Scientist: The target is aspartate kinase from Actinophytocola: MHASSTAAKITVTGVPDHATAAVLRVVAEQGVVPGMVSRNPAGPVAVAFTVDRSAGPVVLAALGAARDRIGFRTVDLDDNVAVVMLTGAGLRADPVVPATFCEVLAREGVRLGLVSFDNARISATCGGHEAEATVRALREVFEVGRGVPTSRGWWRPSATIGR

The starting nanobody, numbered sequentially along its chain, is: QVQLVESGGGLVQPGGSLRLSCAASGFTFSDSWMSWVRQAPGEGFEWVSSILPDGNTFDGDSAKGRFTTSRDDAKNTLYLQMSNLQPEDTGVYYCATFPREGSRYHFDSWGQGTQVTVSS

This is the structural model for those sequences.
Amino acid sequence: MHASSTAAKITVTGVPDHATAAVLRVVAEQGVVPGMVSRNPAGPVAVAFTVDRSAGPVVLAALGAARDRIGFRTVDLDDNVAVVMLTGAGLRADPVVPATFCEVLAREGVRLGLVSFDNARISATCGGHEAEATVRALREVFEVGRGVPTSRGWWRPSATIGR
Amino acid sequence: QVQLVESGGGLVQPGGSLRLSCAASGFTFSDSWMSWVRQAPGEGFEWVSSILPDGNTFDGDSAKGRFTTSRDDAKNTLYLQMSNLQPEDTGVYYCATFPREGSRYHFDSWGQGTQVTVSS
Repeated sequence: MHASSTAAKITVTGVPDHATAAVLRVVAEQGVVPGMVSRNPAGPVAVAFTVDRSAGPVVLAALGAARDRIGFRTVDLDDNVAVVMLTGAGLRADPVVPATFCEVLAREGVRLGLVSFDNARISATCGGHEAEATVRALREVFEVGRGVPTSRGWWRPSATIGR
Repeated sequence: QVQLVESGGGLVQPGGSLRLSCAASGFTFSDSWMSWVRQAPGEGFEWVSSILPDGNTFDGDSAKGRFTTSRDDAKNTLYLQMSNLQPEDTGVYYCATFPREGSRYHFDSWGQGTQVTVSS
């Protein structure tokens, strides 16, 4: 289980249909690699992603300077964001693992933001003030508890939960 | 109405100094994140520096060691002290404001800019 205490979330709204790449190009021009990139195509397009908190100012300023050229409506930065993550091998091999991850977040009252799921990592954003309790709850289930019930019995920690 | 008025630009010789000001009104300045951005002739915008409501500053590579950003919340004024100016610093300097709503900052606007010209 990992929590990043140094993340910020950038949200760009009203992005013209053809302009998502232009948004991301501005970010790349600052030497910044965004995380957890999401694009909501319904209604006005919204593009959201995470950056290191220290990079938030430069990305927000650069996108602000590009607003009229790209034609998006708004850009904002939320600087009170943490990324919690579960790392390990074979996370996609048992679908109960991601379901349990989301259940723990729900029990802690975490409003899910961006979520990323791949073979070696499950990540989610939460409010910065929620991070410690969320990490503690996830560790209790995935690192030190009785394990996670699966279709093949009990999953035991063979994955590293960390930061 | 948000208003941002930059001033203090001018012609200076290489190695010289200038102090830019940005007078702000129409929003809660003390809660706003402020930035300096510049544009050289024929080029895109370059981020110069930012200062948060708590006074912490972040400088772009071109500004490190030569420029100091400060704010006076009582006067609603943002400052950029520039020293050891070189011809490459020539351009129009803009201030930009990012007002706070809760934990979030959003881009609002920038001013009309002030011209800085560095030449002999």

Colleague: Every structure and binding outcome here is predicted, not measured.

Scientist: What's the predicted effect of the binder swaps p.Phe98Trp and p.Ser103Met on binding?

Colleague: Negative, so we keep the starting design. Both swaps enlarge CDR3 side chains, but neither design settles convincingly on the target, leaving no contacts to explain the drop.

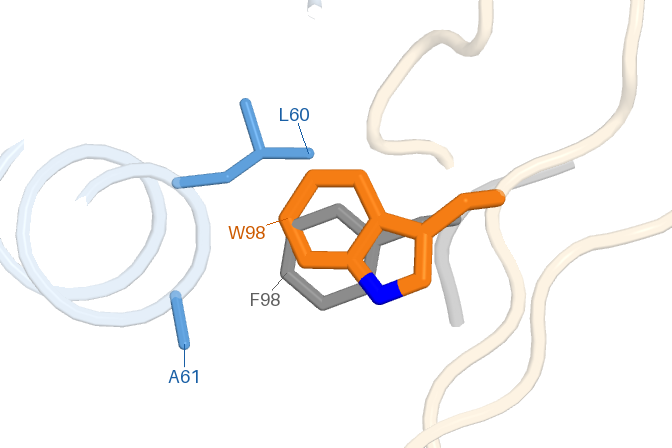
The p.Phe98Trp swap, old side chain gray and new orange, with target Leu60 and Ala61 in blue. The close-ups each come from a single predicted structure, whose polar contacts are dashed; only those that persist from model to model count as bonds in the text.

Scientist: Is the variant with p.Ser50Gly, p.Phe98Tyr and p.Arg104Lys expected to bind worse?

Colleague: No, far better, and it becomes the best design so far. The binder now has a defined position, with Tyr98 against the target's helical Leu60 and Ala61, and Lys104 against target Asp78. Gly50 in CDR2 makes no lasting contact. No swap can take the credit alone.

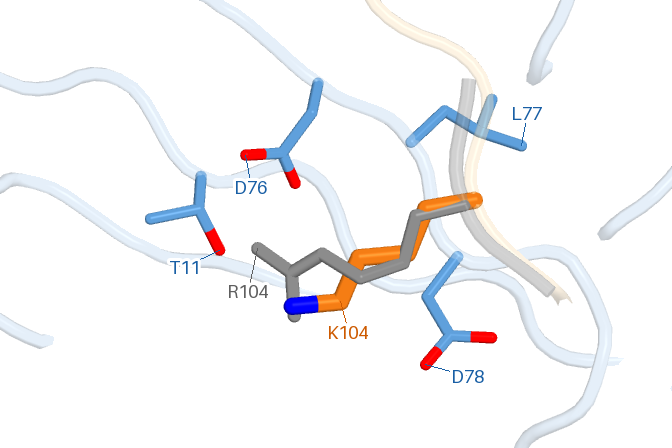
The p.Arg104Lys swap with target Thr11, Asp76, Leu77 and Asp78.

Scientist: What's your verdict on p.Phe58Lys with p.Lys104Asn: a help, a hindrance or neither?

Colleague: A large hindrance to predicted binding. In CDR2, Phe58 rests on target Pro57 and Val58, whereas lysine only grazes target Ser54. Binder Asn104 still meets target Asp78, though without a positive charge. Losing the hydrophobic packing plausibly matters.

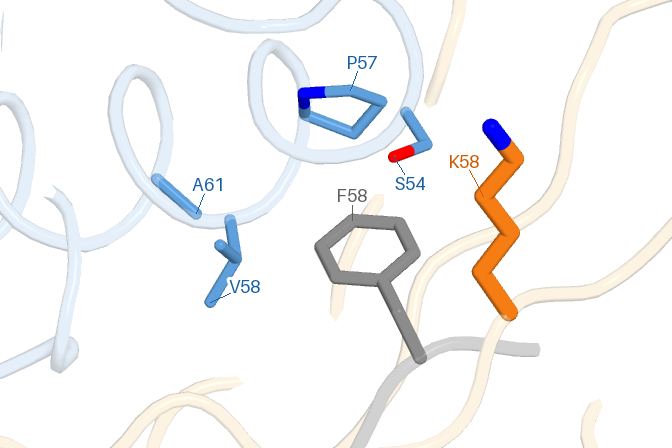
The p.Phe58Lys swap with target Ser54, Pro57, Val58 and Ala61.

Scientist: What effect do p.Tyr98Asp and p.Phe107Leu have on modelled binding?

Colleague: Strongly negative, with no reliable placement left. Aspartate would put a charge beside the target's nonpolar Leu60 and Ala61, which is probably costly. Leucine also removes the CDR3 ring that lies against target Gly64 and Arg67.

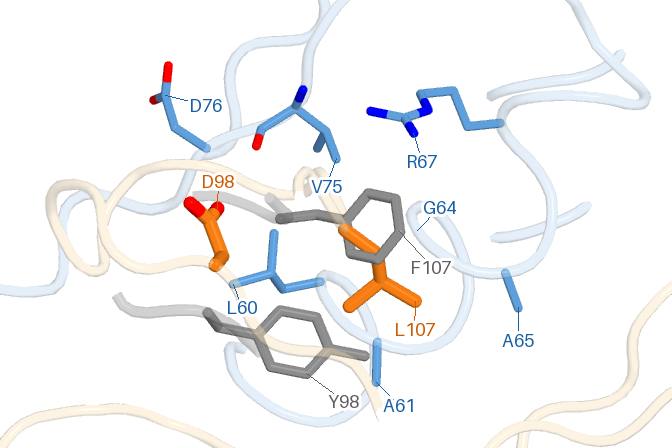
The p.Phe107Leu and p.Tyr98Asp swaps laid onto the earlier pose, with target Leu60, Ala61, Gly64 and Arg67.

Scientist: Is the p.Phe58Leu and p.Ser103Thr variant predicted to bind worse?

Colleague: Yes, worse. Binder Leu58 reaches target Pro57 but loses Val58. Binder Thr103 keeps serine's hydrogen bonds to target Asp78 and the Asp79 backbone, and adds contact with Asn80, so reduced packing at 58 seems the likelier cause.

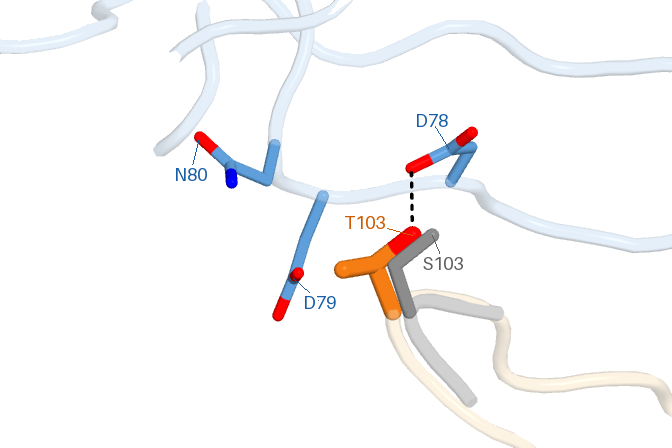
The p.Ser103Thr swap with target Asp78, Asp79 and Asn80.

Scientist: Do p.Trp33Tyr, p.His106Arg and p.Phe107His help, hinder or neither?

Colleague: Neither, really: predicted binding is about level, and they aren't kept. In CDR1, Tyr33 trades target Leu77 for Ala61 and hydrogen-bonds to the Pro57 backbone. Binder Arg106 and Arg100 gain salt bridges to target Asp76 and Asp79 respectively, while binder His107 loses target Arg67. Gains and losses may cancel.

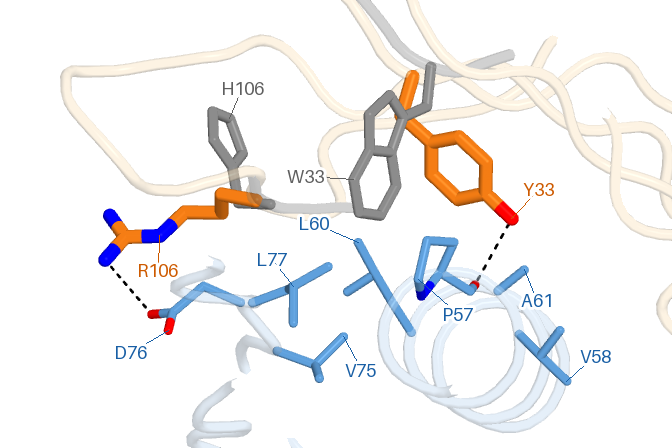
The p.Trp33Tyr and p.His106Arg swaps with target Pro57, Leu60, Ala61, Asp76 and Leu77.

Scientist: What's the computed effect of p.Leu52Trp with p.Asp108Tyr?

Colleague: Strongly negative, and the binder's position becomes uncertain. Its Leu52 sits against target Pro57, where tryptophan may be too bulky. Its Asp108 only brushes target Arg67, though a large ring there could also contribute.

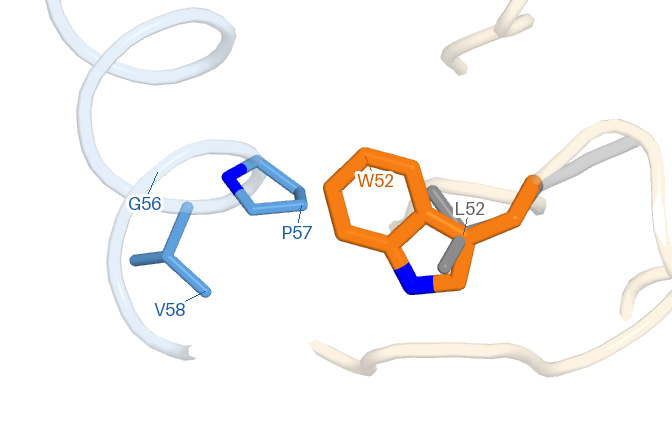
The p.Leu52Trp swap laid onto the earlier pose, with target Gly56, Pro57 and Val58.

Scientist: Should we expect worse binding from p.Gly50Ala with p.Asp108His?

Colleague: No, better, making this the best design so far. Binder Ala50 lightly touches target Ala61, and His108, like the aspartate, only skims target Arg67. The clearer change is at framework Trp47, which gains a hydrogen bond to target Gln30 and contact with Ala62. The benefit may therefore be indirect.

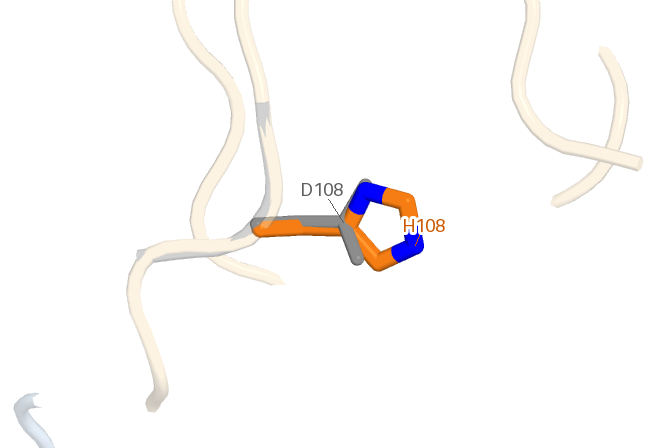
The p.Asp108His swap, with no target residue near enough to draw.

Scientist: Your verdict on p.Tyr98Phe with p.His108Phe?

Colleague: A large hindrance, as modelled. Binder Phe98 still covers target Leu60 and Ala61, while Phe108 loses the faint touch on target Arg67. Both swaps remove polar groups, but the contacts don't explain so large a fall.

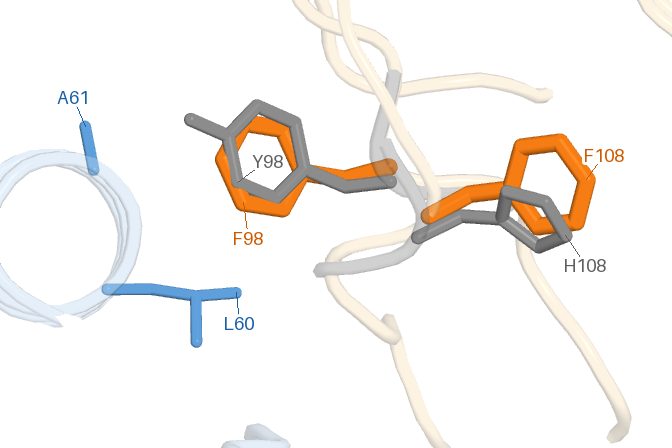
The p.Tyr98Phe and p.His108Phe swaps with target Leu60 and Ala61.

Scientist: How do p.Ser103Phe and p.Lys104Leu affect predicted binding?

Colleague: Negatively. Binder Phe103 keeps the backbone bond to target Asp79 but loses serine's hydrogen bond to Asp78. Binder Leu104 still touches that aspartate, without a complementary charge. Greasy side chains probably suit this acidic patch poorly.

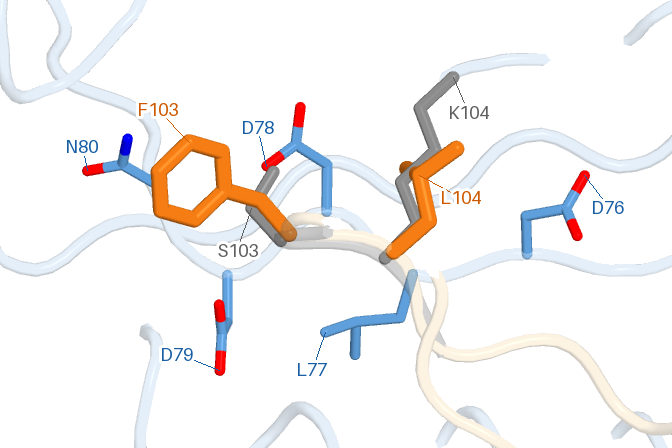
The p.Ser103Phe and p.Lys104Leu swaps with target Asp78, Asp79 and Asn80.

Scientist: Is the variant with p.Leu52Gln, p.Tyr98Asn and p.Ser103Trp predicted to bind worse?

Colleague: Yes, far worse, and it finds no dependable pose. Polar amides replace the side chains resting on target Pro57, Leu60 and Ala61, while a bulky ring replaces the serine bonded to target Asp78. Any of these could be responsible.

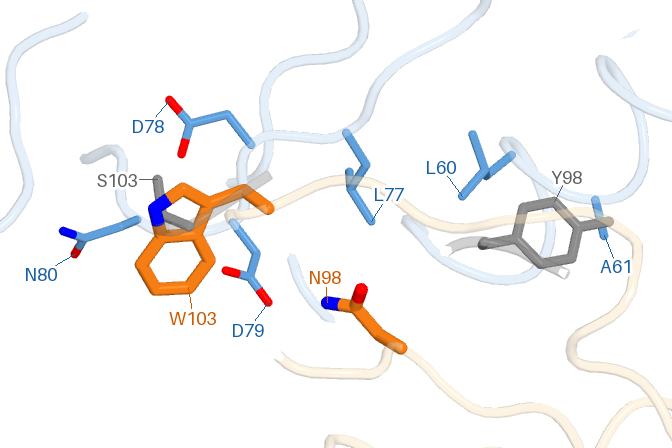
The p.Ser103Trp and p.Tyr98Asn swaps with target Leu60, Ala61, Asp78 and Asp79.

Scientist: Are p.Ala50Ser, p.Tyr98Phe and p.Lys104Arg a help, a hindrance or neither?

Colleague: A large predicted hindrance. They restore the starting residues at positions facing target Leu60, Ala61 and Asp78, and the defined pose disappears again. Even conservative swaps can matter greatly in combination.

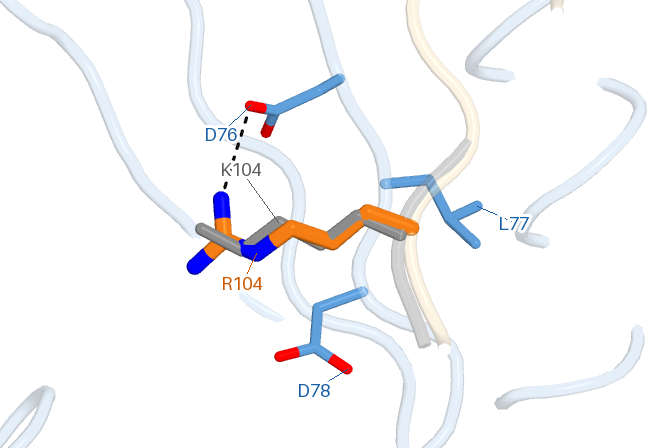
The p.Lys104Arg swap with target Asp76, Leu77 and Asp78.

Scientist: What's the expected effect of p.Tyr98His with p.Lys104His?

Colleague: Strongly negative, with no trustworthy pose. Histidine is smaller and more polar than the tyrosine on target Leu60 and Ala61, and shorter and less often charged than the lysine on target Asp78. It may fill neither role.

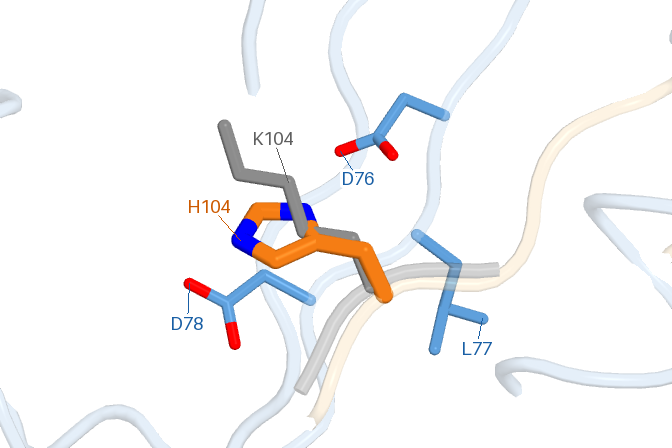
The p.Lys104His swap with target Asp76, Leu77 and Asp78.

Scientist: Does modelled binding worsen with p.Tyr98Phe and p.Ser103Gly?

Colleague: Yes, it does. Binder Phe98 retains target Leu60 and Ala61, but Gly103 merely grazes target Asp78 and Asp79, without serine's hydrogen bonds. Either that loss or the missing tyrosine hydroxyl could matter.

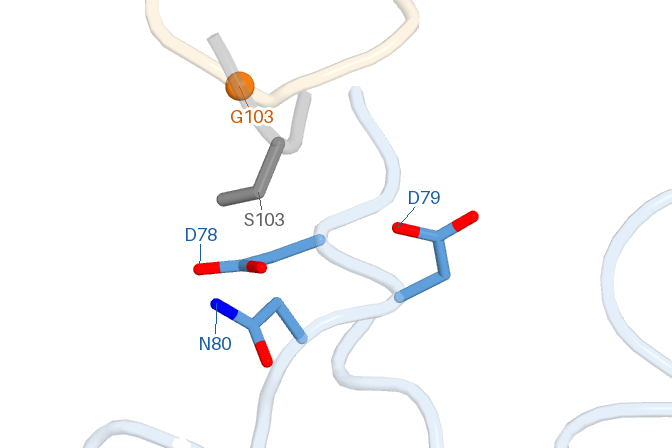
The p.Ser103Gly swap with target Asp78, Asp79 and Asn80.

Scientist: How would you judge p.Tyr105Phe with p.His108Phe?

Colleague: A large hindrance in the predictions. Binder Phe105 preserves the backbone hydrogen bond to target Leu77, and Phe108 still brushes target Arg67. These essentially unchanged contacts offer no explanation.

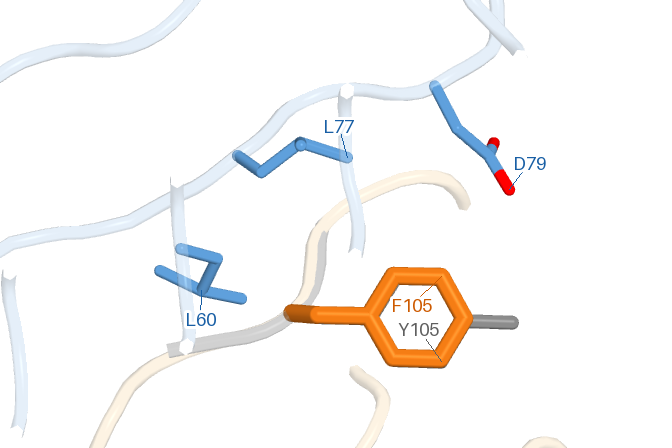
The p.Tyr105Phe swap with target Leu60, Leu77 and Asp79.

Scientist: What's the predicted effect of p.Trp33Thr, p.Leu52Ile and p.Tyr98Ser?

Colleague: Strongly negative. Binder Trp33 spans target Gly56, Pro57, Leu60 and Leu77, whereas threonine holds no stable contact. Binder Ser98 scarcely reaches target Leu60, and Trp47 loses its bond to target Gln30, although Ile52 keeps target Pro57. New CDR3 contacts along target Val75 to Leu77 apparently cannot offset removing both rings.

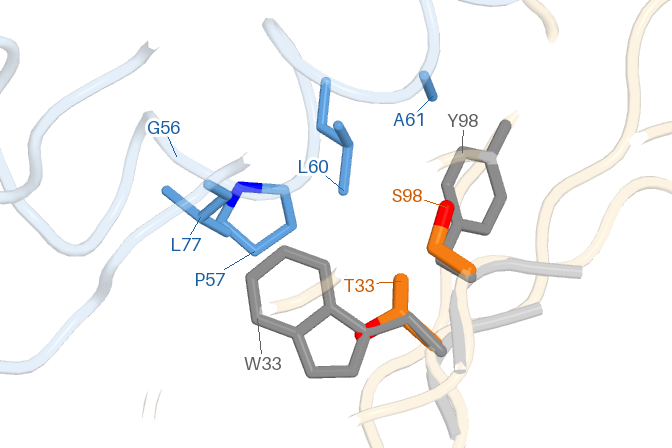
The p.Trp33Thr and p.Tyr98Ser swaps with target Gly56, Pro57, Leu60, Ala61 and Leu77.

Scientist: Is the p.Ser103Gly and p.Tyr105Thr variant expected to bind worse?

Colleague: No, about equally, so the best design so far stands. Binder Gly103 again loses serine's hydrogen bonds. However, Thr105 keeps the backbone bond to target Leu77 and adds contact with Leu60, while binder Arg100 gains a salt bridge to target Asp79. These may compensate.

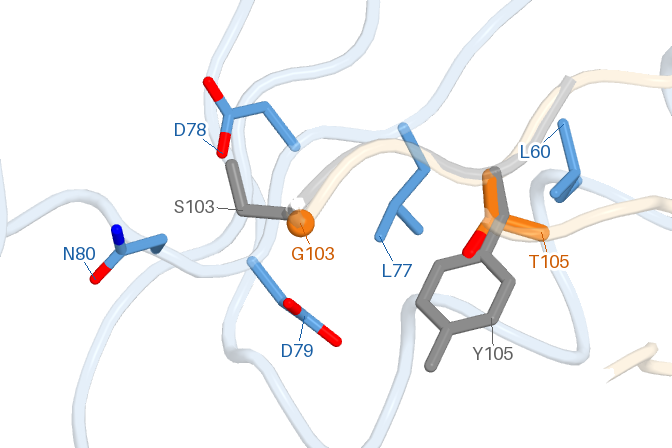
The p.Tyr105Thr and p.Ser103Gly swaps with target Leu60, Leu77, Asp78 and Asp79.

Scientist: Your verdict on p.Trp33Leu with p.Phe107Met: help, hindrance or neither?

Colleague: A help to predicted binding, and both are kept. Binder Leu33 touches only target Pro57, and Tyr98 loses target Ala61. But Met107 trades target Gly64 for Thr74 and Val75, retaining Arg67 and the backbone bond to Val75. Binder Tyr105 now nestles against target Leu77, and Arg100 forms a salt bridge with target Asp79. Flexible methionine may fit the target's strand better, though neither swap appears alone.

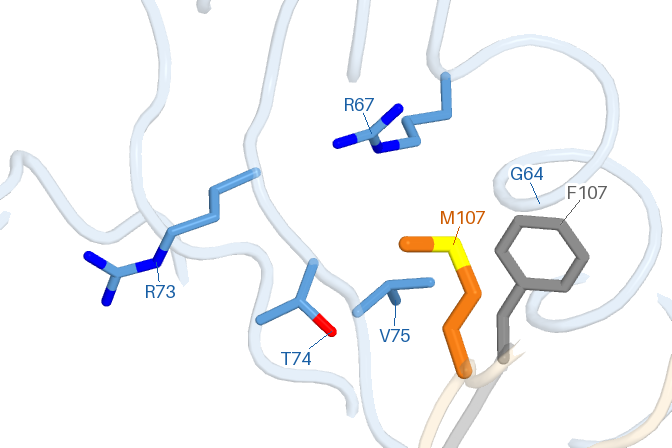
The p.Phe107Met swap with target Gly64, Arg67, Thr74 and Val75.

Scientist: Which design is best overall?

Colleague: That one, predicted to bind far better than the start. It carries p.Trp33Leu, p.Ser50Ala, p.Phe98Tyr, p.Arg104Lys, p.Phe107Met and p.Asp108His.

Its sequence is: QVQLVESGGGLVQPGGSLRLSCAASGFTFSDSLMSWVRQAPGEGFEWVSAILPDGNTFDGDSAKGRFTTSRDDAKNTLYLQMSNLQPEDTGVYYCATYPREGSKYHMHSWGQGTQVTVSS

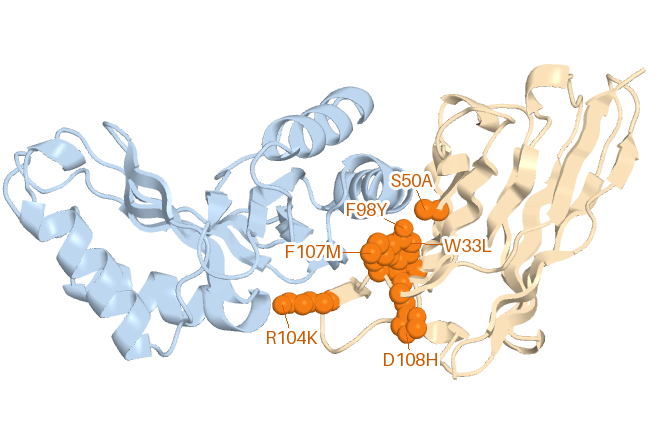
The whole final complex, target pale blue and binder pale orange, with side chains that differ from the start as orange spheres.

Scientist: So what does this target want from a binder?

Colleague: The predictions favor hydrophobic cover for its helix. Binder Leu33, Leu52 and Phe58 gather around target Pro57, Tyr98 meets target Leu60, and framework Val37, Phe45 and Trp110 cover target Ala65. Framework Trp47 lies along that helix and hydrogen-bonds to target Gln30.

They also favor CDR3 running along the target's strand and adjoining loop, with the backbones of binder 103, 105 and 107 bonded to target Asp79, Leu77 and Val75. Polar or positive side chains, here binder Arg100, Ser103, Lys104 and His106, suit the target's aspartates. Methionine at binder 107 is favored together with leucine at 33, as is alanine at 50 with histidine at 108.

The predictions argue against replacing binder Tyr98, Lys104, Phe58 or Leu52, and against bulky rings at 103 or phenylalanine or tyrosine at 108. Every such variant fares worse, though each carries other swaps, so these preferences remain inferences. Extra salt bridges don't guarantee better predicted binding either.